Our starting design is an antibody Fv modelled against a DNA-binding protein from Pseudomonadota. Its light chain lies along a helical stretch of the target, while its heavy chain meets an acidic loop.

Here is the target: MQNNDLPDRIPPVEVAEAAEKGLKLRAQYRRGGTMVGVARARDLKNRKNISEQTIRRMVSYFARHKVDKRAENFGDDENPSTGYIAWLLWGGDAGQKWAEQHKKAMEKAKNEARMRRYKHPHSGSSASP

And here is the starting design: VH: QVQLVQSGAEVKKPGASVKVSCKAFGYTFTDSAIHWVRQAPGQGLEWVGWINPSNGITNYAQKFQGRVTMTRDTSISTAYMELSRLRSDDTAVYYCARRYGGGRELDIWGQGTMVTVSS VL: DIQMTQSPSSVSASVGDRVTIACRASESVIEYLNWYQQRPGKAPQLLIYAASTLQSGVPSRFSGSGSGTDFTLTINSLQPEDFATYYCQQSLLRPRTFGGGTKLEIK

Modelled complex:
Amino acid sequence: MQNNDLPDRIPPVEVAEAAEKGLKLRAQYRRGGTMVGVARARDLKNRKNISEQTIRRMVSYFARHKVDKRAENFGDDENPSTGYIAWLLWGGDAGQKWAEQHKKAMEKAKNEARMRRYKHPHSGSSASP
Amino acid sequence: QVQLVQSGAEVKKPGASVKVSCKAFGYTFTDSAIHWVRQAPGQGLEWVGWINPSNGITNYAQKFQGRVTMTRDTSISTAYMELSRLRSDDTAVYYCARRYGGGRELDIWGQGTMVTVSS
Amino acid sequence: DIQMTQSPSSVSASVGDRVTIACRASESVIEYLNWYQQRPGKAPQLLIYAASTLQSGVPSRFSGSGSGTDFTLTINSLQPEDFATYYCQQSLLRPRTFGGGTKLEIK
């Protein structure tokens, strides 16, 4: 697949800022997140082009961990919960919105390609890498 | 309408202690952290520490660790700062301030309490 | 601790002038930078939070800008009531730290 018609997956500034906040709070309070979460936060903070697989992992992370928002000190920057810091490492609420938007766009593009092949089964698009 | 009202000025000798009060009006006292900030005469602002009124958790600047105690009484919506083993360089105006909002700003300040330490 | 450096330490200006005050943090504070005004003998008052957001009731002649380590407070048309001392403060990490202040004096 040599044509990159999909938009770049560069985190918006607000996602990068949430990740940076997570890293700084984690360093000060010495809690929250895993090595995967820290690596995620570094990529988001530096606004690297994020892979499709990582976008899907972000969406899965936020769906699995939304119950952490119930903790009494979730969002408390003076005494942040481990779940709050981890949430920020993955890009926070801004990261959740951004990743969900990209996942929808990627799934739409894949479904449209499948529908073209289904309607034209003999088109024989064999120019793959 | 929203305000913080502090106790009156204090004159102390070196080695004594002082306890400053800060009473909250017009908001739910336990919803916001109370920060304490001091200002020596002619000088800038210096953060002393904060207290979470809902659970009593505190954090103090390292400079004051071991000499400052922050407490609160939620039944009267009042925060306290006690500074012990006073020295002449503790002479300052002591402010309480409410932490609020997404910028974590100190949006409402008490009027200040002058503490003078002299022999 | 994050050191906050303000410049200039004082400035002399006239009513109607435009004044710019700088604040630099020793490490990124993202947008967690607040500005306070302190008139002589009074408690500080919040002017700007989150680097650029005016507190309710603050005149539009005040503006804030910047992110990361470099921040600016601008007063576009000085009024007599603006002659005061201005402090920046980072609110990302503890301890909270203030700049050394900028005294704005009438010329």

We number sequentially along each chain, without an antibody numbering scheme. Light-chain CDR-L1 and CDR-L3 cover target Glu17, Glu20, Lys21, Lys24, Gln28 and Tyr29. In the loop, target Glu78 is surrounded by heavy-chain Trp50 and Arg99 and light-chain Arg96, and target Asp77 pairs with heavy-chain Arg104.

Every structure and every effect on binding here is computed, not measured. We compare each candidate with the parent sequence, meaning the best design up to that point.

## Candidate 1: light-chain position 93

We begin with light-chain p.Leu93Asn, in CDR-L3, where the leucine rests against target Lys24 and Gln28. With this substitution in place, predicted binding is far weaker than for the parent sequence. No reliable pose emerges, so we can only infer that a small polar amide cannot replace the leucine's nonpolar packing.

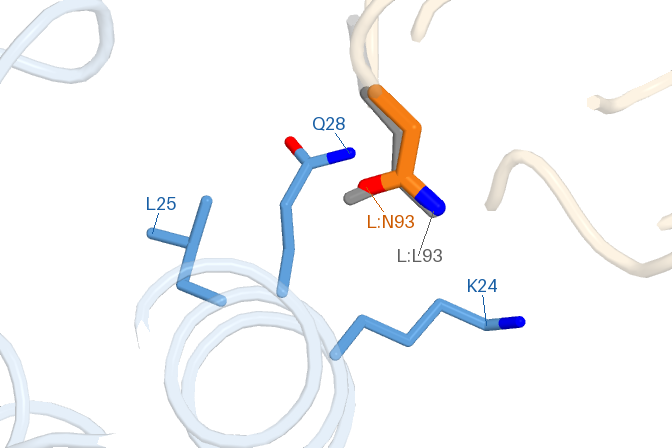
Light-chain p.Leu93Asn is laid onto the parent's pose, with the old side chain gray, the new one orange, and target Lys24, Leu25 and Gln28 blue. In every panel, a dashed line is a polar contact in that particular model; the text goes by what most predictions agree on, which may be fewer bonds.

## Candidate 2: light-chain position 94

Next door is light-chain p.Arg94Tyr. The arginine lies against target Gln28 and Tyr29, with a backbone hydrogen bond to Gln28. In silico, this substitution should lower affinity sharply. The binder's placement becomes uncertain, leaving no trustworthy contacts to explain the drop.

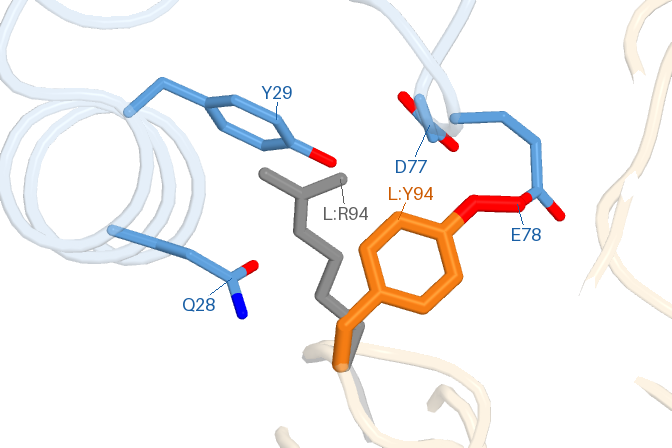
Light-chain p.Arg94Tyr appears with target Gln28, Tyr29, Asp77 and Glu78.

## Candidate 3: light-chain position 28

Light-chain p.Ser28Asp changes a CDR-L1 serine that has a hydrogen bond to target Glu20 and a backbone one to Lys24. The substitution is predicted to impair binding severely. We have no dependable pose, but a carboxylate beside target Glu20 would probably be repelled.

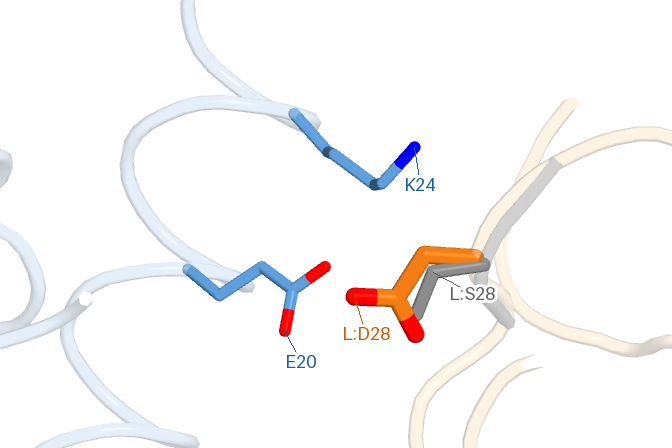
Light-chain p.Ser28Asp is overlaid on the parent's pose beside target Glu20 and Lys24.

## Candidate 4: light-chain position 31

Light-chain p.Glu31Lys reverses a charge in CDR-L1, where the glutamate sits close to the equally negative target Glu17. Computed affinity increases greatly, and this becomes the parent sequence. The lysine only grazes Glu17 in this model, so the gain likely comes mainly from removing repulsion.

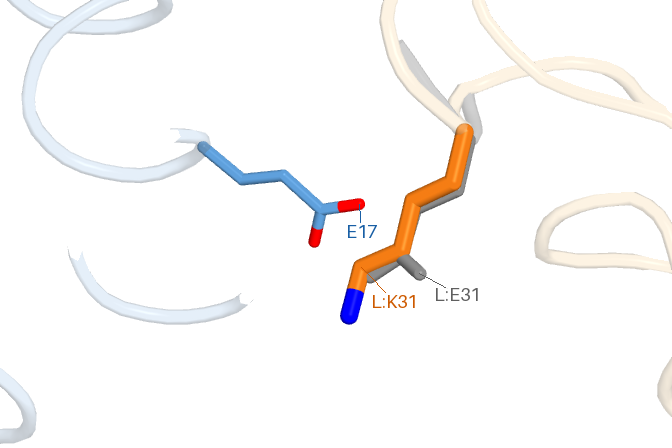
Light-chain p.Glu31Lys is shown with target Glu17.

## Candidate 5: heavy-chain position 99

Now to CDR-H3 and heavy-chain p.Arg99Asn. The arginine presses against target Glu78 and forms a salt bridge with it. The modelled complex is likely no tighter or looser than the parent's, so we keep arginine. Asparagine hardly reaches Glu78; perhaps that residue's other partners make this bridge dispensable.

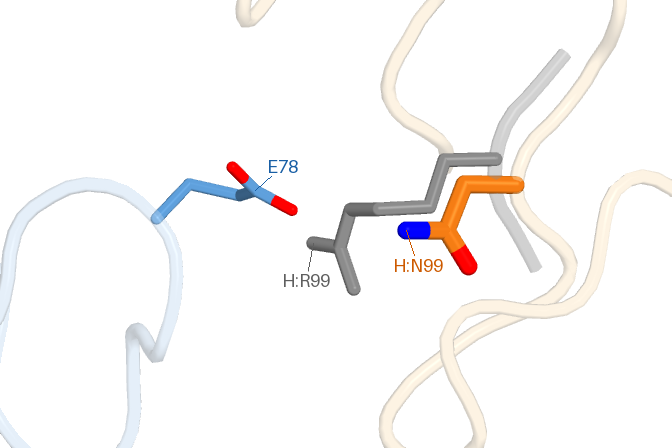
Heavy-chain p.Arg99Asn is shown with target Glu78.

## Candidate 6: light-chain position 94

We return to light-chain p.Arg94Tyr, now alongside light-chain Lys31. The arginine again contacts target Gln28 and Tyr29. With tyrosine in place, predicted binding is about the same as for the parent sequence, which we retain.

Tyrosine keeps the backbone hydrogen bond to target Gln28 and both touches and hydrogen-bonds to target Glu78, while light-chain Arg96 loses its salt bridge there. These changes may cancel. Notice how much the background matters: plausibly, an interface relieved of a charge clash can absorb a substitution that the starting one cannot.

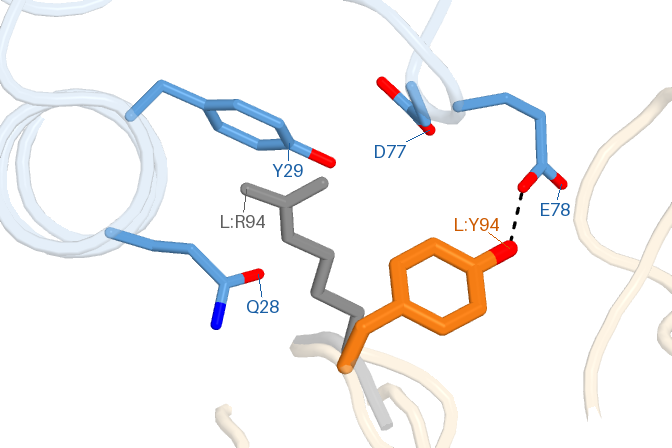
Light-chain p.Arg94Tyr is drawn among target Gln28, Tyr29, Asp77 and Glu78.

## Candidate 7: light-chain position 30

Light-chain p.Ile30Lys replaces a CDR-L1 isoleucine nestled against target Glu17, Glu20 and Lys21. In silico, affinity should fall steeply. Without a credible pose, the reason is an inference: isoleucine probably fits the hydrocarbon stems of these charged residues, whereas lysine would bring a partly buried charge near Lys21.

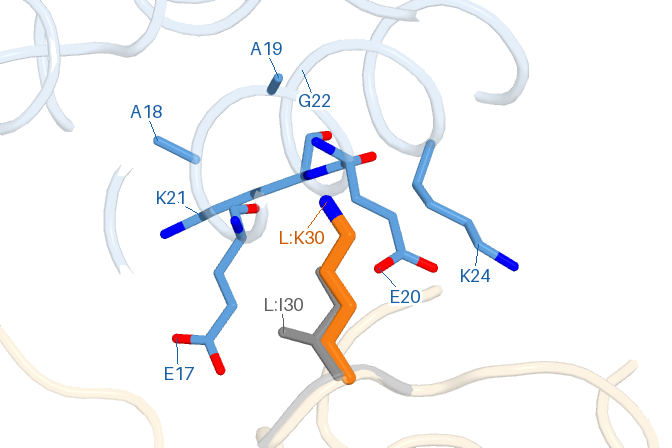
Light-chain p.Ile30Lys is placed on the parent's pose, with target residues including Glu17, Glu20, Lys21 and Lys24.

## Candidate 8: heavy-chain position 57

Heavy-chain p.Ile57Val trims a CDR-H2 side chain that just brushes target Asn79. It doesn't appreciably move predicted binding, and the parent stands. Valine makes no lasting target contact, suggesting there is little to lose here.

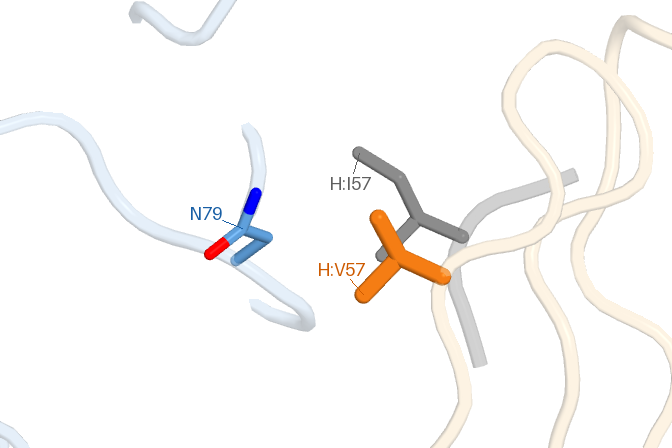
Heavy-chain p.Ile57Val is shown with target Asn79.

## Candidate 9: heavy-chain position 104

Next is heavy-chain p.Arg104Asn, in CDR-H3. Although the arginine pairs with target Asp77 in the starting design, it has no stable target contact in the current parent. Predicted affinity increases, and we carry the substitution forward. Asparagine settles against Asp77 and hydrogen-bonds to it, so a short donor seems to suit this spot better than a long, flexible cation.

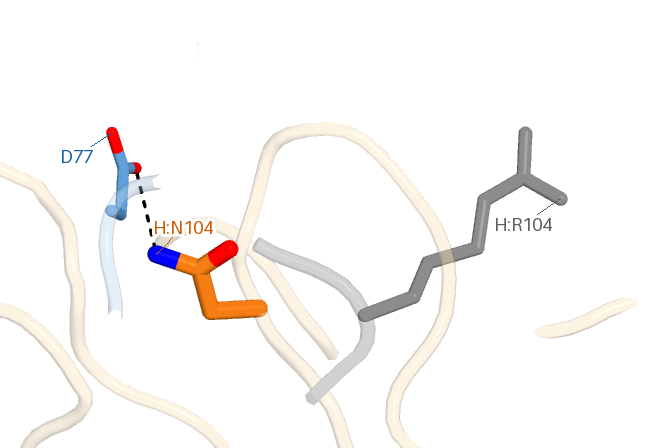
Heavy-chain p.Arg104Asn appears beside target Asp77, with the old binder laid onto the new pose.

## Candidate 10: heavy-chain position 104

Heavy-chain p.Asn104Asp turns that amide, hydrogen-bonded to target Asp77, into a carboxylate. The modelled complex is likely looser than the parent's, so asparagine stays. Two negative charges now sit close together, and light-chain Arg94 also loses its packing against target Gln28. Since the two side chains are similar in size, trading a donor for a repelling charge is the likely cause.

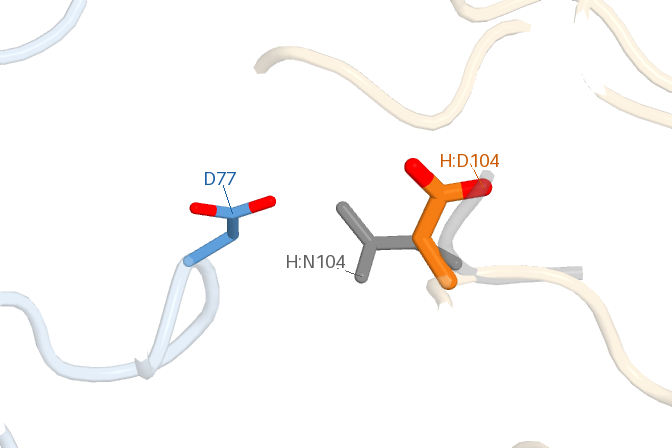
Heavy-chain p.Asn104Asp is shown with target Asp77.

## Candidate 11: heavy-chain position 57

Heavy-chain p.Ile57Pro puts a rigid ring where isoleucine skims target Asn79. With proline in place, expected binding is about the same, and we leave the parent unchanged. Like valine, proline has no persistent target contact, which fits a position on the fringe of the interface.

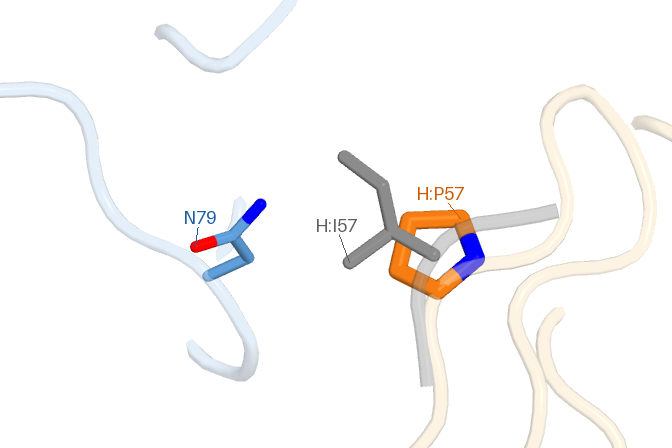
Heavy-chain p.Ile57Pro is shown with target Asn79.

## Candidate 12: light-chain position 96

Light-chain p.Arg96Phe replaces the CDR-L3 arginine that forms a salt bridge with target Glu78. In silico, this should lower affinity, so we keep arginine. Phenylalanine still lies against Glu78 but offers neither a positive charge nor a hydrogen bond, probably leaving the carboxylate less well satisfied.

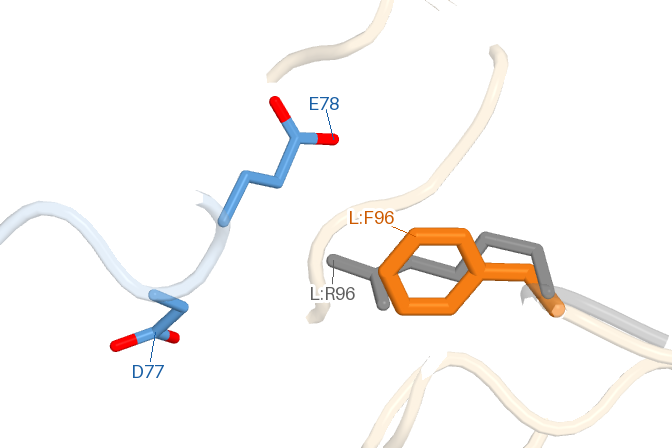
Light-chain p.Arg96Phe appears with target Asp77 and Glu78.

## Candidate 13: light-chain position 31

Consider light-chain p.Lys31His. In the current parent, the lysine rests on target Glu17 and forms a salt bridge with it. The substitution leaves predicted binding essentially where it is, and lysine stays. Histidine hydrogen-bonds to Glu17 instead, supporting the idea that avoiding a negative charge matters more here than making a salt bridge.

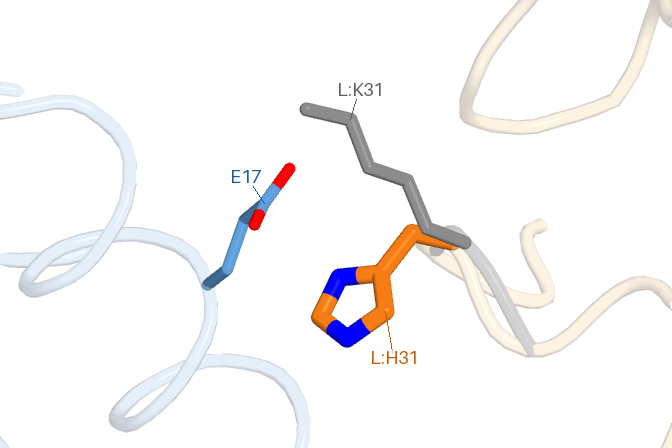
Light-chain p.Lys31His is shown with target Glu17.

## Candidate 14: heavy-chain position 33

Heavy-chain p.Ala33Tyr enlarges a CDR-H1 residue that scarcely reaches target Glu78. Relative to the parent sequence, computed affinity increases, and we adopt the change. Tyrosine lies against target Asp76 and Glu78 and hydrogen-bonds to Asp76. Heavy-chain Trp50 also regains a hydrogen bond to target Glu78 that is present in the starting design. The ring probably fills unused space and helps seat the loop.

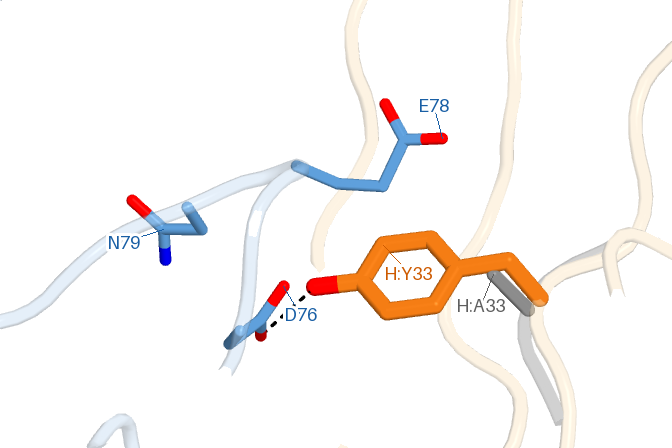
Heavy-chain p.Ala33Tyr appears with target Asp76, Glu78 and Asn79.

## Candidate 15: light-chain position 27

Light-chain p.Glu27Ala shortens a CDR-L1 residue that forms a salt bridge with target Lys24. The modelled complex is likely about as tight as the parent's, so glutamate remains. Alanine makes only glancing contact with Lys24. The bridge may be worth little, as is common when water competes for both charges.

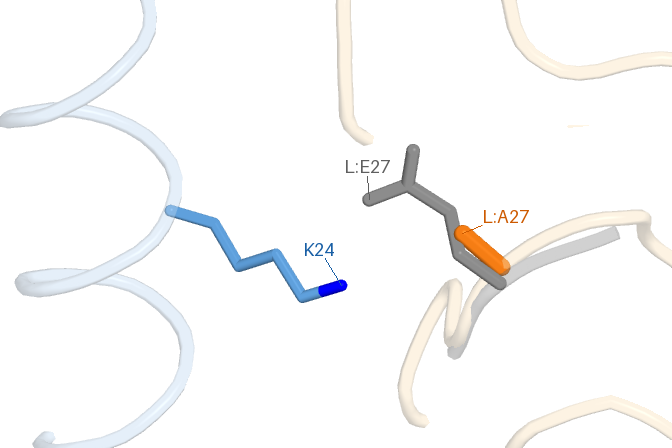
Light-chain p.Glu27Ala is shown with target Lys24.

## What this target wants

The best design in the series combines light-chain p.Glu31Lys with heavy-chain p.Arg104Asn and p.Ala33Tyr. It is predicted to bind far better than the starting design, with a confidently modelled interface.

Here is its sequence: VH: QVQLVQSGAEVKKPGASVKVSCKAFGYTFTDSYIHWVRQAPGQGLEWVGWINPSNGITNYAQKFQGRVTMTRDTSISTAYMELSRLRSDDTAVYYCARRYGGGNELDIWGQGTMVTVSS VL: DIQMTQSPSSVSASVGDRVTIACRASESVIKYLNWYQQRPGKAPQLLIYAASTLQSGVPSRFSGSGSGTDFTLTINSLQPEDFATYYCQQSLLRPRTFGGGTKLEIK

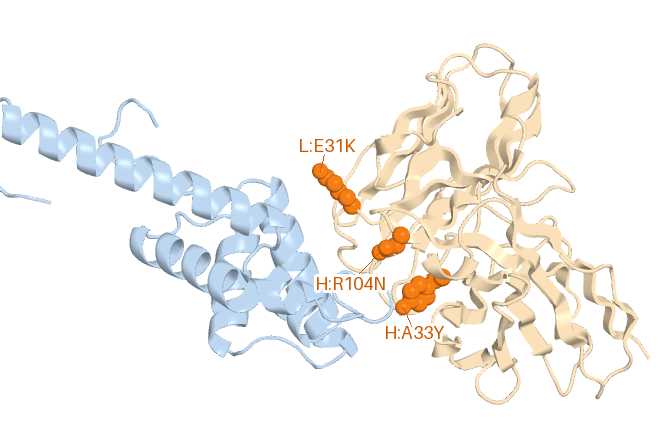
The whole final complex shows the target in pale blue and the binder in pale orange, with side chains that differ from the start as orange spheres.

Along the helical stretch, the predictions favor nonpolar packing from light-chain Ile30 and Leu93, a small neutral hydrogen-bonding residue at light-chain 28, and lysine or histidine at light-chain 31, facing target Glu17. Light-chain Tyr32 and Leu92 also make contact, though no candidate tests them.

At the acidic loop, they favor hydrogen-bond donors of suitable reach: heavy-chain Tyr33 for target Asp76, heavy-chain Asn104 for target Asp77, and the positive light-chain Arg96 for target Glu78, which also bonds to heavy-chain His35 and Trp50. Heavy-chain 57 and 99 and light-chain 27 tolerate the substitutions tried, while tolerance at light-chain 94 depends on the background.

The predictions argue against acidic side chains at light-chain 28 and 31 and heavy-chain 104, each of which faces a target carboxylate. They also argue against swapping light-chain Arg96 for a nonpolar ring, or giving up the packing at light-chain 30 and 93 for polar or charged groups, however polar the target's surface looks.